Editing an antibody Fv against reactive intermediate/imine deaminase

The starting design was an antibody Fv that sat across a surface loop of reactive intermediate/imine deaminase, with its light chain reaching a neighbouring helix. All structures and binding outcomes here were computational estimates, and none was measured.

The target sequence: MKSIINTDKAPQPIGPYSQGIVADGGKLIFTAGQVGVNPATGDFVAGGIKEQVQQALENLKAVLEAGGGSLADVVKTTVFLKDLNDFAALNEVFALYFTQRQPARSAIQAARLPKDALVEIEAIAVV

The starting design: VH: QITLKESGPTLVKPTQTLTLTCTFSGFDIAKDLLSFSWIRQPPGKALEWLALIADFFPPRNNPSLKSRLTVTKDTSKNQVVLTMTNMDPVDTATYYCARLGSKENKAYWGQGTLVTVSS VL: DIQMTQSPSSLSTSVGDRVTITCRASQGIRYHLAWYQQKPGKAPKLLIYEASRLASGVASRFSGSGSGTDFTFTISSLQPEDVATYFCQQLYELPTTFGQGTKLEIK

Computed backbone of the complex, before any changes:
Amino acid sequence: MKSIINTDKAPQPIGPYSQGIVADGGKLIFTAGQVGVNPATGDFVAGGIKEQVQQALENLKAVLEAGGGSLADVVKTTVFLKDLNDFAALNEVFALYFTQRQPARSAIQAARLPKDALVEIEAIAVV
Amino acid sequence: QITLKESGPTLVKPTQTLTLTCTFSGFDIAKDLLSFSWIRQPPGKALEWLALIADFFPPRNNPSLKSRLTVTKDTSKNQVVLTMTNMDPVDTATYYCARLGSKENKAYWGQGTLVTVSS
Amino acid sequence: DIQMTQSPSSLSTSVGDRVTITCRASQGIRYHLAWYQQKPGKAPKLLIYEASRLASGVASRFSGSGSGTDFTFTISSLQPEDVATYFCQQLYELPTTFGQGTKLEIK
């Protein structure tokens, strides 16, 4: 069971995420970071940041499901961006994948990502 | 100009091991991000994916053929090699090496090599 | 495995006509679908990737649309050099799988 933290004593979220999440016990799932690589081709997906975010989230979904969880069980994400100006595009795609009880999130600009990926996302889930 | 060319035997007997080589020109598999597949097409039938070799993860084989396939690369010769054990007449097909990814908005296919399996 | 079913299996039409070929996946594949042209004795040639994106160097009369399970490939005005077999391929999960093909001929 996860519950949303919201307090006026800290800044409100500026995107599709929660200030924090309280998770009751259970099993923890920690994913490695996922980039916008299609596992059926071994290459980055075509297009730009939105397509790579979408593919990275699909990869996270697959890893979580293999661990007995789902995207709905995610309590925390950490997002590494090549360019933080992509924050609005990131939010657009996140809103499609995290529709209820959205995880807490950190998003930062990295100096360089593996194989010059545009995005890398890791997640923590509680089942 | 990037080209791929398959080479190897065109006739093998049942139970033998097939070794096919894909040689690259205009592309350095030691330096460039590698993602390539082996694909076959039985006469008059649909294409069948065999295996994928990529930089992001270990080689992946079609589960229906899993233990029969090995894919390796030889960067000194700029080649990718497919080994397929215990050949059977049903394995008669044209064998292709291909780069199927879309990061360059292109796919690259070799010309294919027909391998006939018969006694 | 994801089954790819093409329709029709063959098609005969006239130069200048609009050609439509469909492909259905047995489960959702989002937009991870490619269309290929294959002429006898030749390797497949990529025409469309990611369901709707035109491959480099491919004529603009070729197009694709769809997502999820239902996909459409279109030739807006058939040319004599377009006589070939056309395949779809899903690139959503391994094993990547292909449609059985549509043989296109000119009347």

Binder residues carry H: for the heavy chain or L: for the light chain, and target residues have no prefix. Numbering is sequential along each chain, without an antibody numbering scheme.

The loop ran from Val35 to Gly47. H:Phe56 lay against Val35, Val37, Phe44 and nearby Lys115, and H:Phe57 covered Pro39 and Gly42. H:Leu52 and L:Leu91 both rested on Thr41, whose backbone formed a hydrogen bond with H:Ser35, while H:Arg99 made a salt bridge with Asp43. Along the helix, the light chain made polar contacts with Glu51, Gln54, Gln55 and Glu58. Each trial was compared with the parent sequence, meaning the best design up to that point.

Trial 1 changed L:Tyr31 to Asn in CDR-L1, and predicted binding was essentially unchanged. The tyrosine had formed a hydrogen bond with Gln54, whereas the shorter asparagine made no lasting contact. That bond apparently contributed little, as is common for polar contacts that water can replace. The starting design remained the parent sequence.

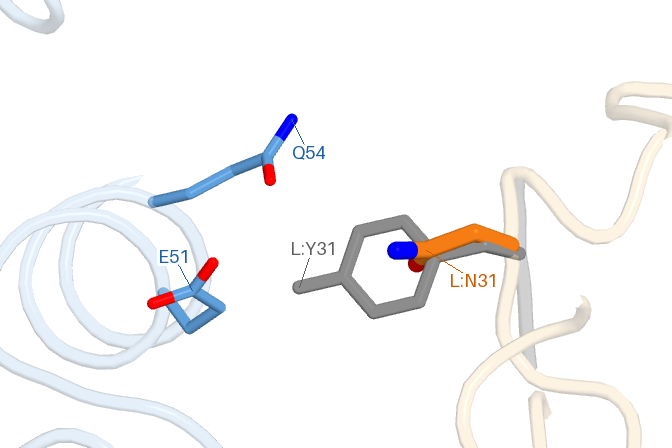
L:Tyr31 to Asn near Glu51 and Gln54, with the old side chain in gray, the new one in orange and target residues in blue. Throughout, dashed lines are the polar contacts of just the one model drawn; a bond that most other predictions lack is treated as absent in the text.

Trial 2 combined H:Leu33 to Val, H:Lys103 to Arg and L:His32 to Phe, with a neutral predicted effect. The valine only grazed Lys115. In CDR-H3, the arginine lay against Phe44 and bonded to it backbone to backbone, where the lysine had hardly reached it. The phenylalanine traded a hydrogen bond to Gln55 for nonpolar contact with Val45. Elsewhere, L:Glu50 engaged Ala46 and L:Arg30 eased away from Gln54. The new contacts brought no net benefit, and the edits were not kept.

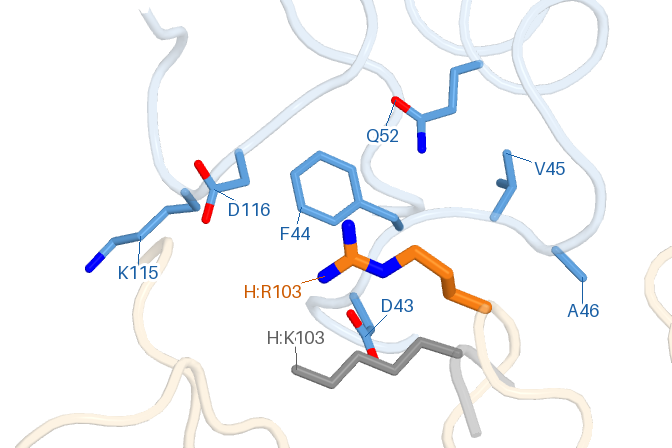
H:Lys103 to Arg, with the target's Asp43 to Ala46 stretch and Lys115.

Trial 3 changed H:Leu100 to Trp in CDR-H3, and predicted binding was improved. The leucine had no consistent partner, but the much larger indole ring reached Thr41 and Asp43. Around it, H:Leu33 met Phe44, H:Ser35 met Asp43 and H:Ala54 met Gly42, although the salt bridge from H:Arg99 to Asp43 disappeared. A broader, closer fit against the loop probably outweighed the lost charge pair. This design became the parent sequence.

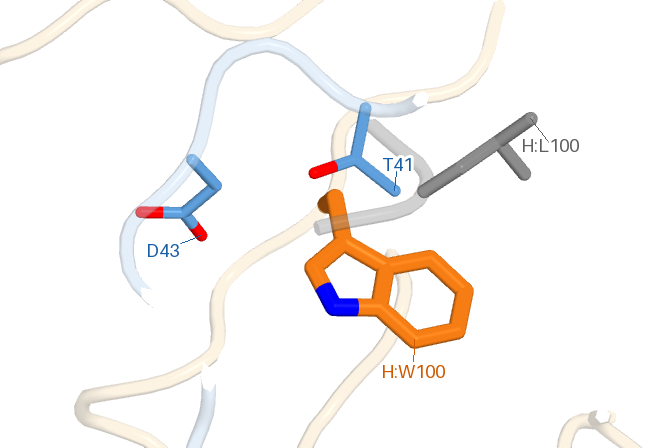
H:Leu100 to Trp beside Thr41 and Asp43, with the old binder laid onto the new pose.

Trial 4, H:Phe57 to Gln in CDR-H2, gave a poorer predicted binder. Glutamine formed a hydrogen bond with the Pro39 backbone, and H:Phe56 picked up Pro114, but the ring's cover over Pro39 and Gly42 was gone. Proline and glycine offer surfaces that suit a flat aromatic face, and a flexible polar side chain was probably a weak substitute.

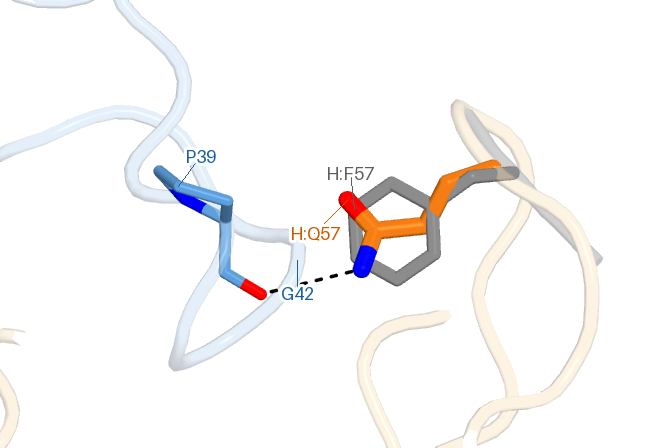
H:Phe57 to Gln beside Pro39 and Gly42.

In trial 5, H:Ser102 to Thr left predicted binding about the same. This CDR-H3 serine had bonded to Asp43 through both backbone and side chain, and also to the backbone of Phe44. Threonine retained the hydroxyl and all those bonds, and with its extra methyl group it also touched Ala46. The added contact made no evident difference, so the parent sequence kept serine.

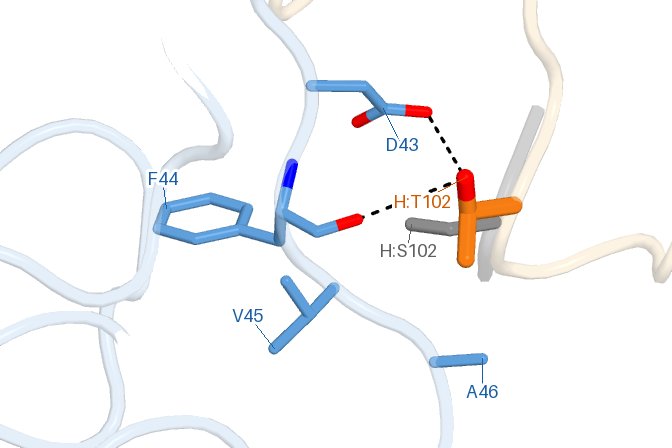
H:Ser102 to Thr with Asp43, Phe44, Val45 and Ala46.

Trial 6 changed H:Ser35 to Asn in CDR-H1, and the predicted effect was neutral. Asparagine stayed against Gly42 and Asp43 but lost the hydrogen bond to the Thr41 backbone. H:Ala54 also left Gly42, and L:Arg30 left Gln54. The serine's bond therefore seemed dispensable, at least with another compact polar residue in its place. The edit was not carried forward.

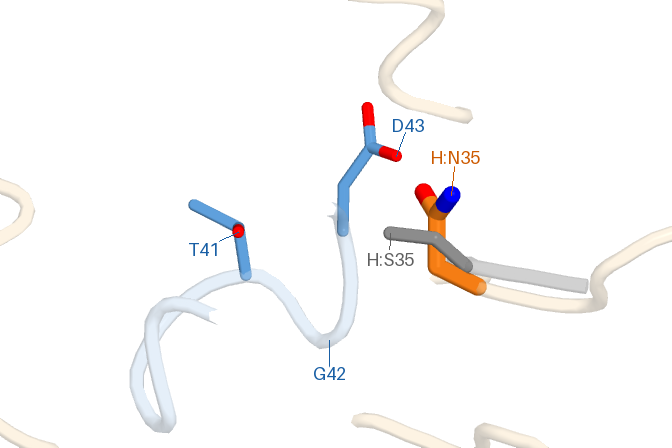
H:Ser35 to Asn with Thr41, Gly42 and Asp43.

Trial 7 changed H:Asp55 to Lys in CDR-H2, and predicted binding was reduced. The aspartate had lain against Lys115 in a salt bridge, and the edit put a positive charge beside that positive side chain. H:Leu34 gained contact with Phe44 and Lys115, while H:Leu33, H:Ser35 and H:Ala54 each lost contact with part of the loop. Turning attraction into repulsion was the likeliest cause.

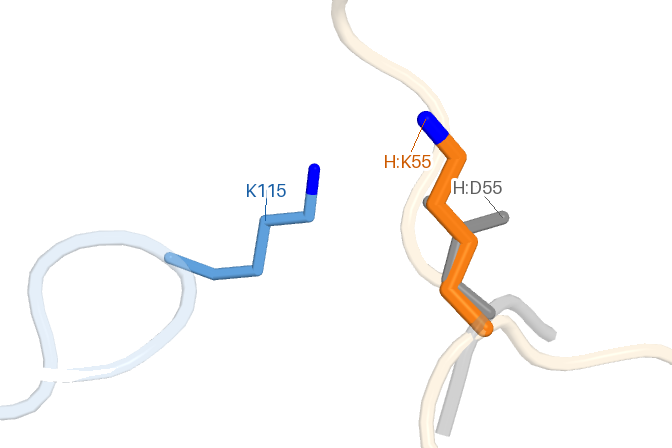
H:Asp55 to Lys beside Lys115.

For trial 8, L:Leu91 to Tyr in CDR-L3, the predicted effect was negative. Both residues touched Thr41 and bonded to Asn38 through their backbone, so the local contacts did not explain the result. The losses lay elsewhere, with L:Glu50 parting from Ala46 and L:Thr96 from Ala40. The larger ring may have shifted how the light chain sat.

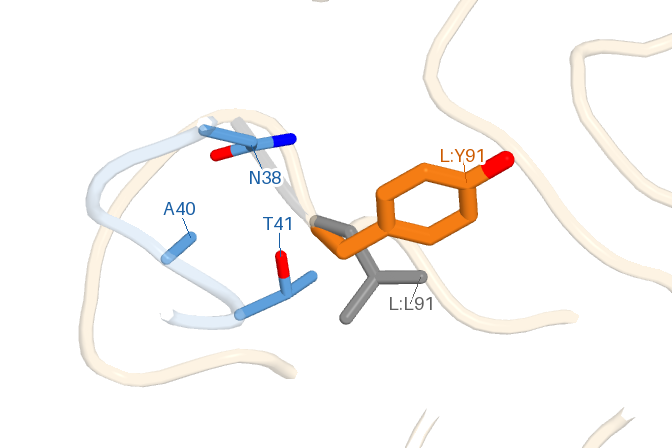
L:Leu91 to Tyr with Asn38, Ala40 and Thr41.

Trial 9 brought together H:Ser35 to Asn, H:Phe57 to Gln and H:Gly101 to Ser, and predicted binding fell. As before, asparagine gave up the bond to Thr41, and glutamine exchanged the ring's contacts for a bond to the Pro39 backbone. H:Ser101 merely brushed Asp43, as the glycine had. The earlier single edits made the loss of H:Phe57 the main suspect, though the new serine was never tested alone.

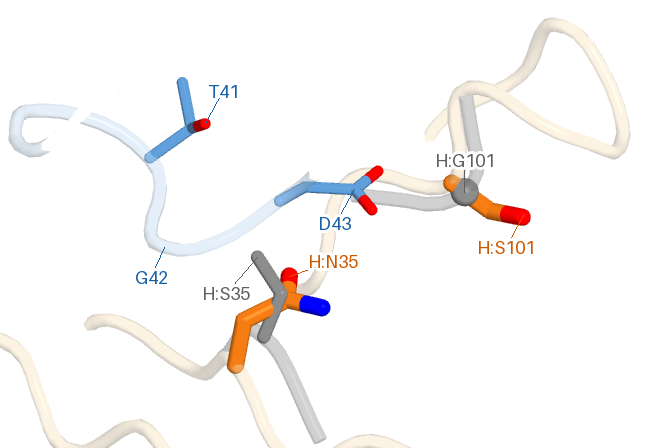
H:Ser35 to Asn and H:Gly101 to Ser near Thr41, Gly42 and Asp43.

Trial 10, H:Leu52 to Arg in CDR-H2, produced a far poorer predicted binder. The leucine's contact with Thr41 gave way to a hydrogen bond with the Pro39 backbone. Its neighbours rearranged too: H:Phe56 lost Phe44 and gained Pro114, H:Phe57 gained Val37, and H:Ala54 lost Gly42. Even L:Arg30 lost its bond to Gln54. A long, charged side chain probably could not fit this snug site without disturbing the surrounding interface.

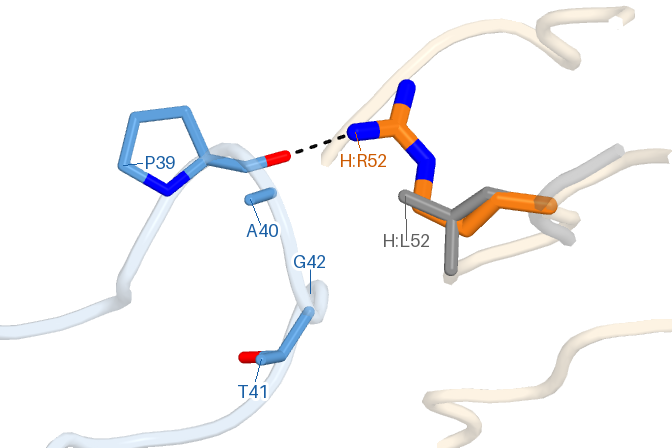
H:Leu52 to Arg with Pro39, Ala40, Thr41 and Gly42.

Trial 11 changed L:Tyr31 to Asp, with no appreciable change in predicted binding. Like asparagine, aspartate lost the bond to Gln54 and found no stable partner, and L:Thr96 also slipped off Ala40. This again suggested that the tyrosine mattered little. The parent sequence still carried only H:Leu100 to Trp.

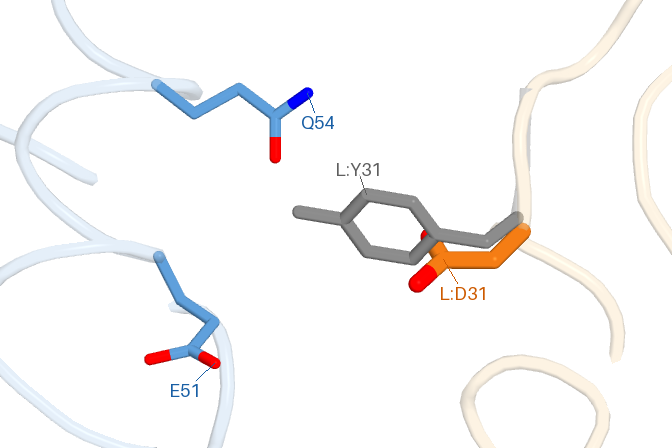
L:Tyr31 to Asp near Glu51 and Gln54.

Trial 12 combined H:Ser102 to Arg, L:Arg30 to Glu and L:Tyr92 to Ala, and predicted binding was greatly reduced. The complex could not be modelled reliably, so the new contacts were unknown. Arginine may have been too large where serine had bonded to Asp43 and Phe44. Glutamate may have been repelled by Glu58, the former salt-bridge partner of L:Arg30. The tyrosine had only skimmed Asn38 and Ala40, but could have supported its own loop. No single edit could be blamed.

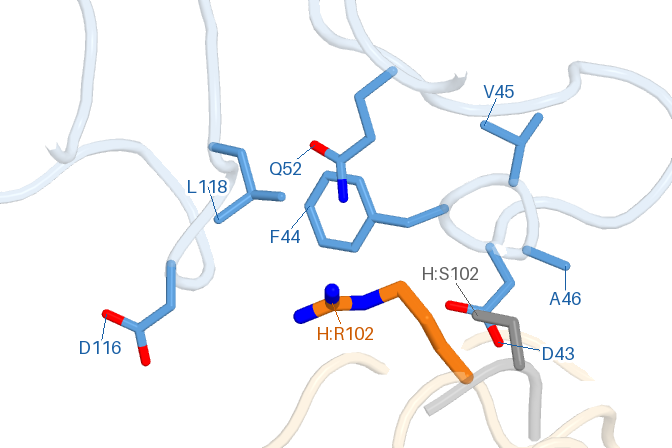
H:Ser102 to Arg, with target residues including Asp43, Phe44, Gln52 and Asp116.

In trial 13, H:Phe57 to Gln, H:Ser102 to Thr and L:Arg30 to Ser together had a negative predicted effect. Threonine preserved the bonds to Asp43 and Phe44 and touched Val45 and Ala46. Glutamine again replaced the aromatic cover with a bond to Pro39, and the short L:Ser30 reached neither Gln54 nor Glu58. Since the glutamine edit had been unfavourable alone, this trial could not establish what the arginine was worth.

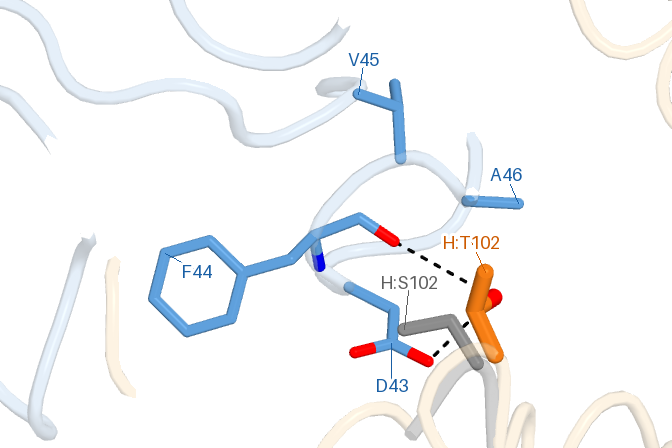
H:Ser102 to Thr beside the target's Asp43 to Ala46 stretch.

Trial 14 changed H:Phe56 to Val in CDR-H2 and reduced predicted binding. The ring had spanned Val35, Val37, Phe44 and Lys115, whereas valine reached only Val37. Being hydrophobic was apparently insufficient here, and the patch seemed to need the breadth of the larger side chain.

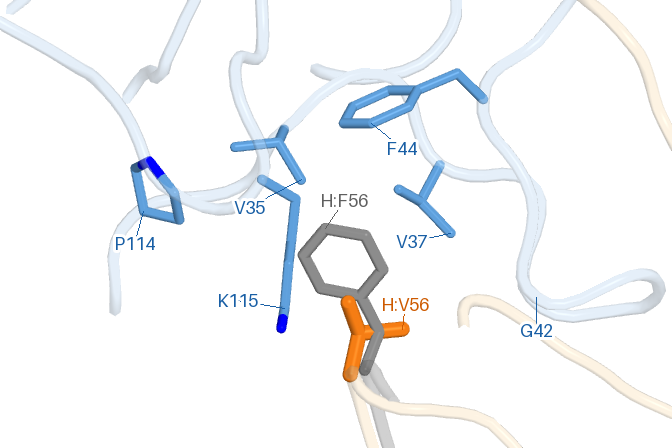
H:Phe56 to Val, with target residues including Val35, Val37, Phe44 and Lys115.

Trial 15 combined H:Ser102 to Thr, L:His32 to Phe and L:Leu33 to Val, giving a better predicted binder. Threonine kept the bonds to Asp43 and touched Ala46, though the bond to Phe44 was lost. Phenylalanine lay against Val45 instead of bonding to Gln55, and L:Arg30 moved from Gln54 to Gln55, giving up its salt bridge with Glu58. Neither L:Leu33 nor its replacement held any regular contact with the target.

More nonpolar contact at Val45 and Ala46 may have helped. However, the threonine had been neutral alone, and the phenylalanine had belonged to a neutral combination. The valine might have adjusted CDR-L1 from within, but the gain could only be assigned to the group. All three edits entered the parent sequence.

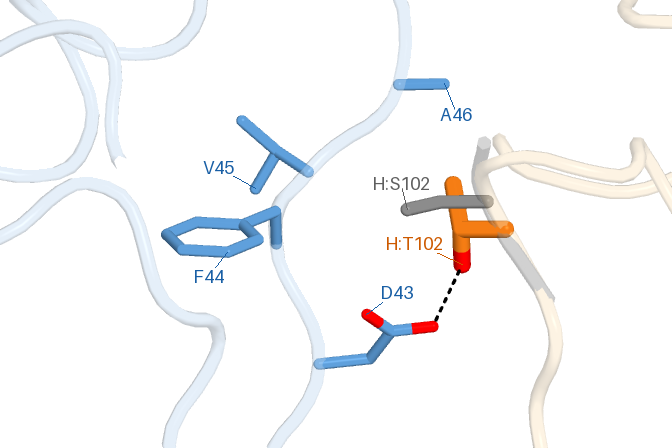
H:Ser102 to Thr near Asp43, Phe44, Val45 and Ala46.

Trial 16 changed H:Ser35 to Leu, and the predicted effect was negative. Leucine touched Gly42 and Asp43 but could not bond to the Thr41 backbone. H:Lys31 lost its backbone bond to Lys115, and H:Ala54 left Gly42. Asparagine had lost the same Thr41 bond without penalty in an earlier parent sequence, so nonpolar bulk beside a polar stretch of loop was the more plausible problem.

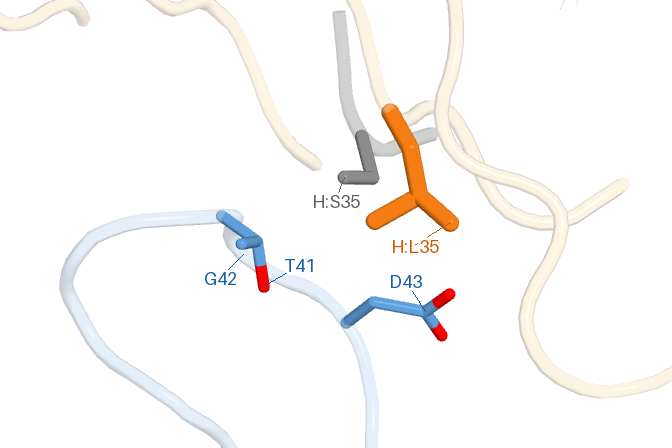
H:Ser35 to Leu with Thr41, Gly42 and Asp43.

Trial 17 joined H:Ser35 to Gly, H:Gly101 to His and L:Arg53 to Gln, and predicted binding declined. Glycine replaced the bond to Thr41 with a backbone bond to Gly42, histidine scarcely met Asp43, and glutamine lost the arginine's contact with Ala46. H:Leu34 gained Asp43 and Phe44, and H:Thr102 bonded to Phe44, but H:Leu33 left Phe44 and Lys115, and H:Trp100 left Asp43. The fit around the loop seemed to have shifted, though the edits' separate roles were unresolved.

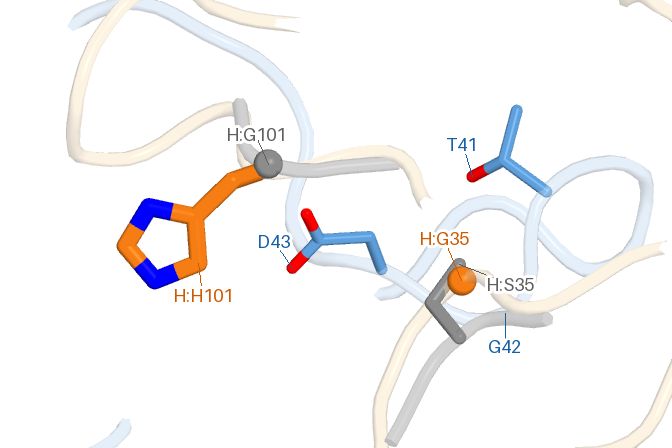
H:Ser35 to Gly and H:Gly101 to His near Thr41, Gly42 and Asp43.

The best design overall came from trial 15 and carried H:Leu100 to Trp, H:Ser102 to Thr, L:His32 to Phe and L:Leu33 to Val. It was a far better predicted binder than the starting design, and its interface was modelled with confidence.

The final design: VH: QITLKESGPTLVKPTQTLTLTCTFSGFDIAKDLLSFSWIRQPPGKALEWLALIADFFPPRNNPSLKSRLTVTKDTSKNQVVLTMTNMDPVDTATYYCARWGTKENKAYWGQGTLVTVSS VL: DIQMTQSPSSLSTSVGDRVTITCRASQGIRYFVAWYQQKPGKAPKLLIYEASRLASGVASRFSGSGSGTDFTFTISSLQPEDVATYFCQQLYELPTTFGQGTKLEIK

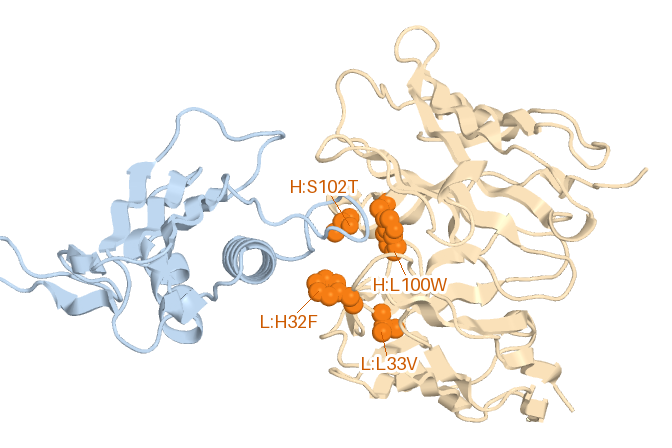
The whole final complex, with the target in pale blue, the binder in pale orange and the side chains that differ from the start as orange spheres.

Against this target, the predictions favoured a close fit around the loop from Val35 to Ala46, carried by large aromatic side chains: H:Phe56 over Val35, Val37 and Phe44, H:Phe57 over Pro39 and Gly42, and H:Trp100 against Thr41 and Asp43. They also favoured keeping the aliphatic H:Leu52 and L:Leu91 at Thr41, the acidic H:Asp55 opposite Lys115, and compact polar residues such as H:Ser35 and H:Thr102 beside Asp43. L:Phe32 on Val45 was favoured only as part of a combination. Polar contacts with the helix seemed more negotiable, particularly those with Gln54.

The changes to avoid, by these predictions, were replacing the CDR-H2 rings with small or polar residues, putting positive charge in place of H:Leu52 or H:Asp55, enlarging L:Leu91 to tyrosine, and adding nonpolar bulk at H:Ser35. In CDR-H2, a new hydrogen bond did not restore predicted binding when it came at the cost of close nonpolar contact with the loop.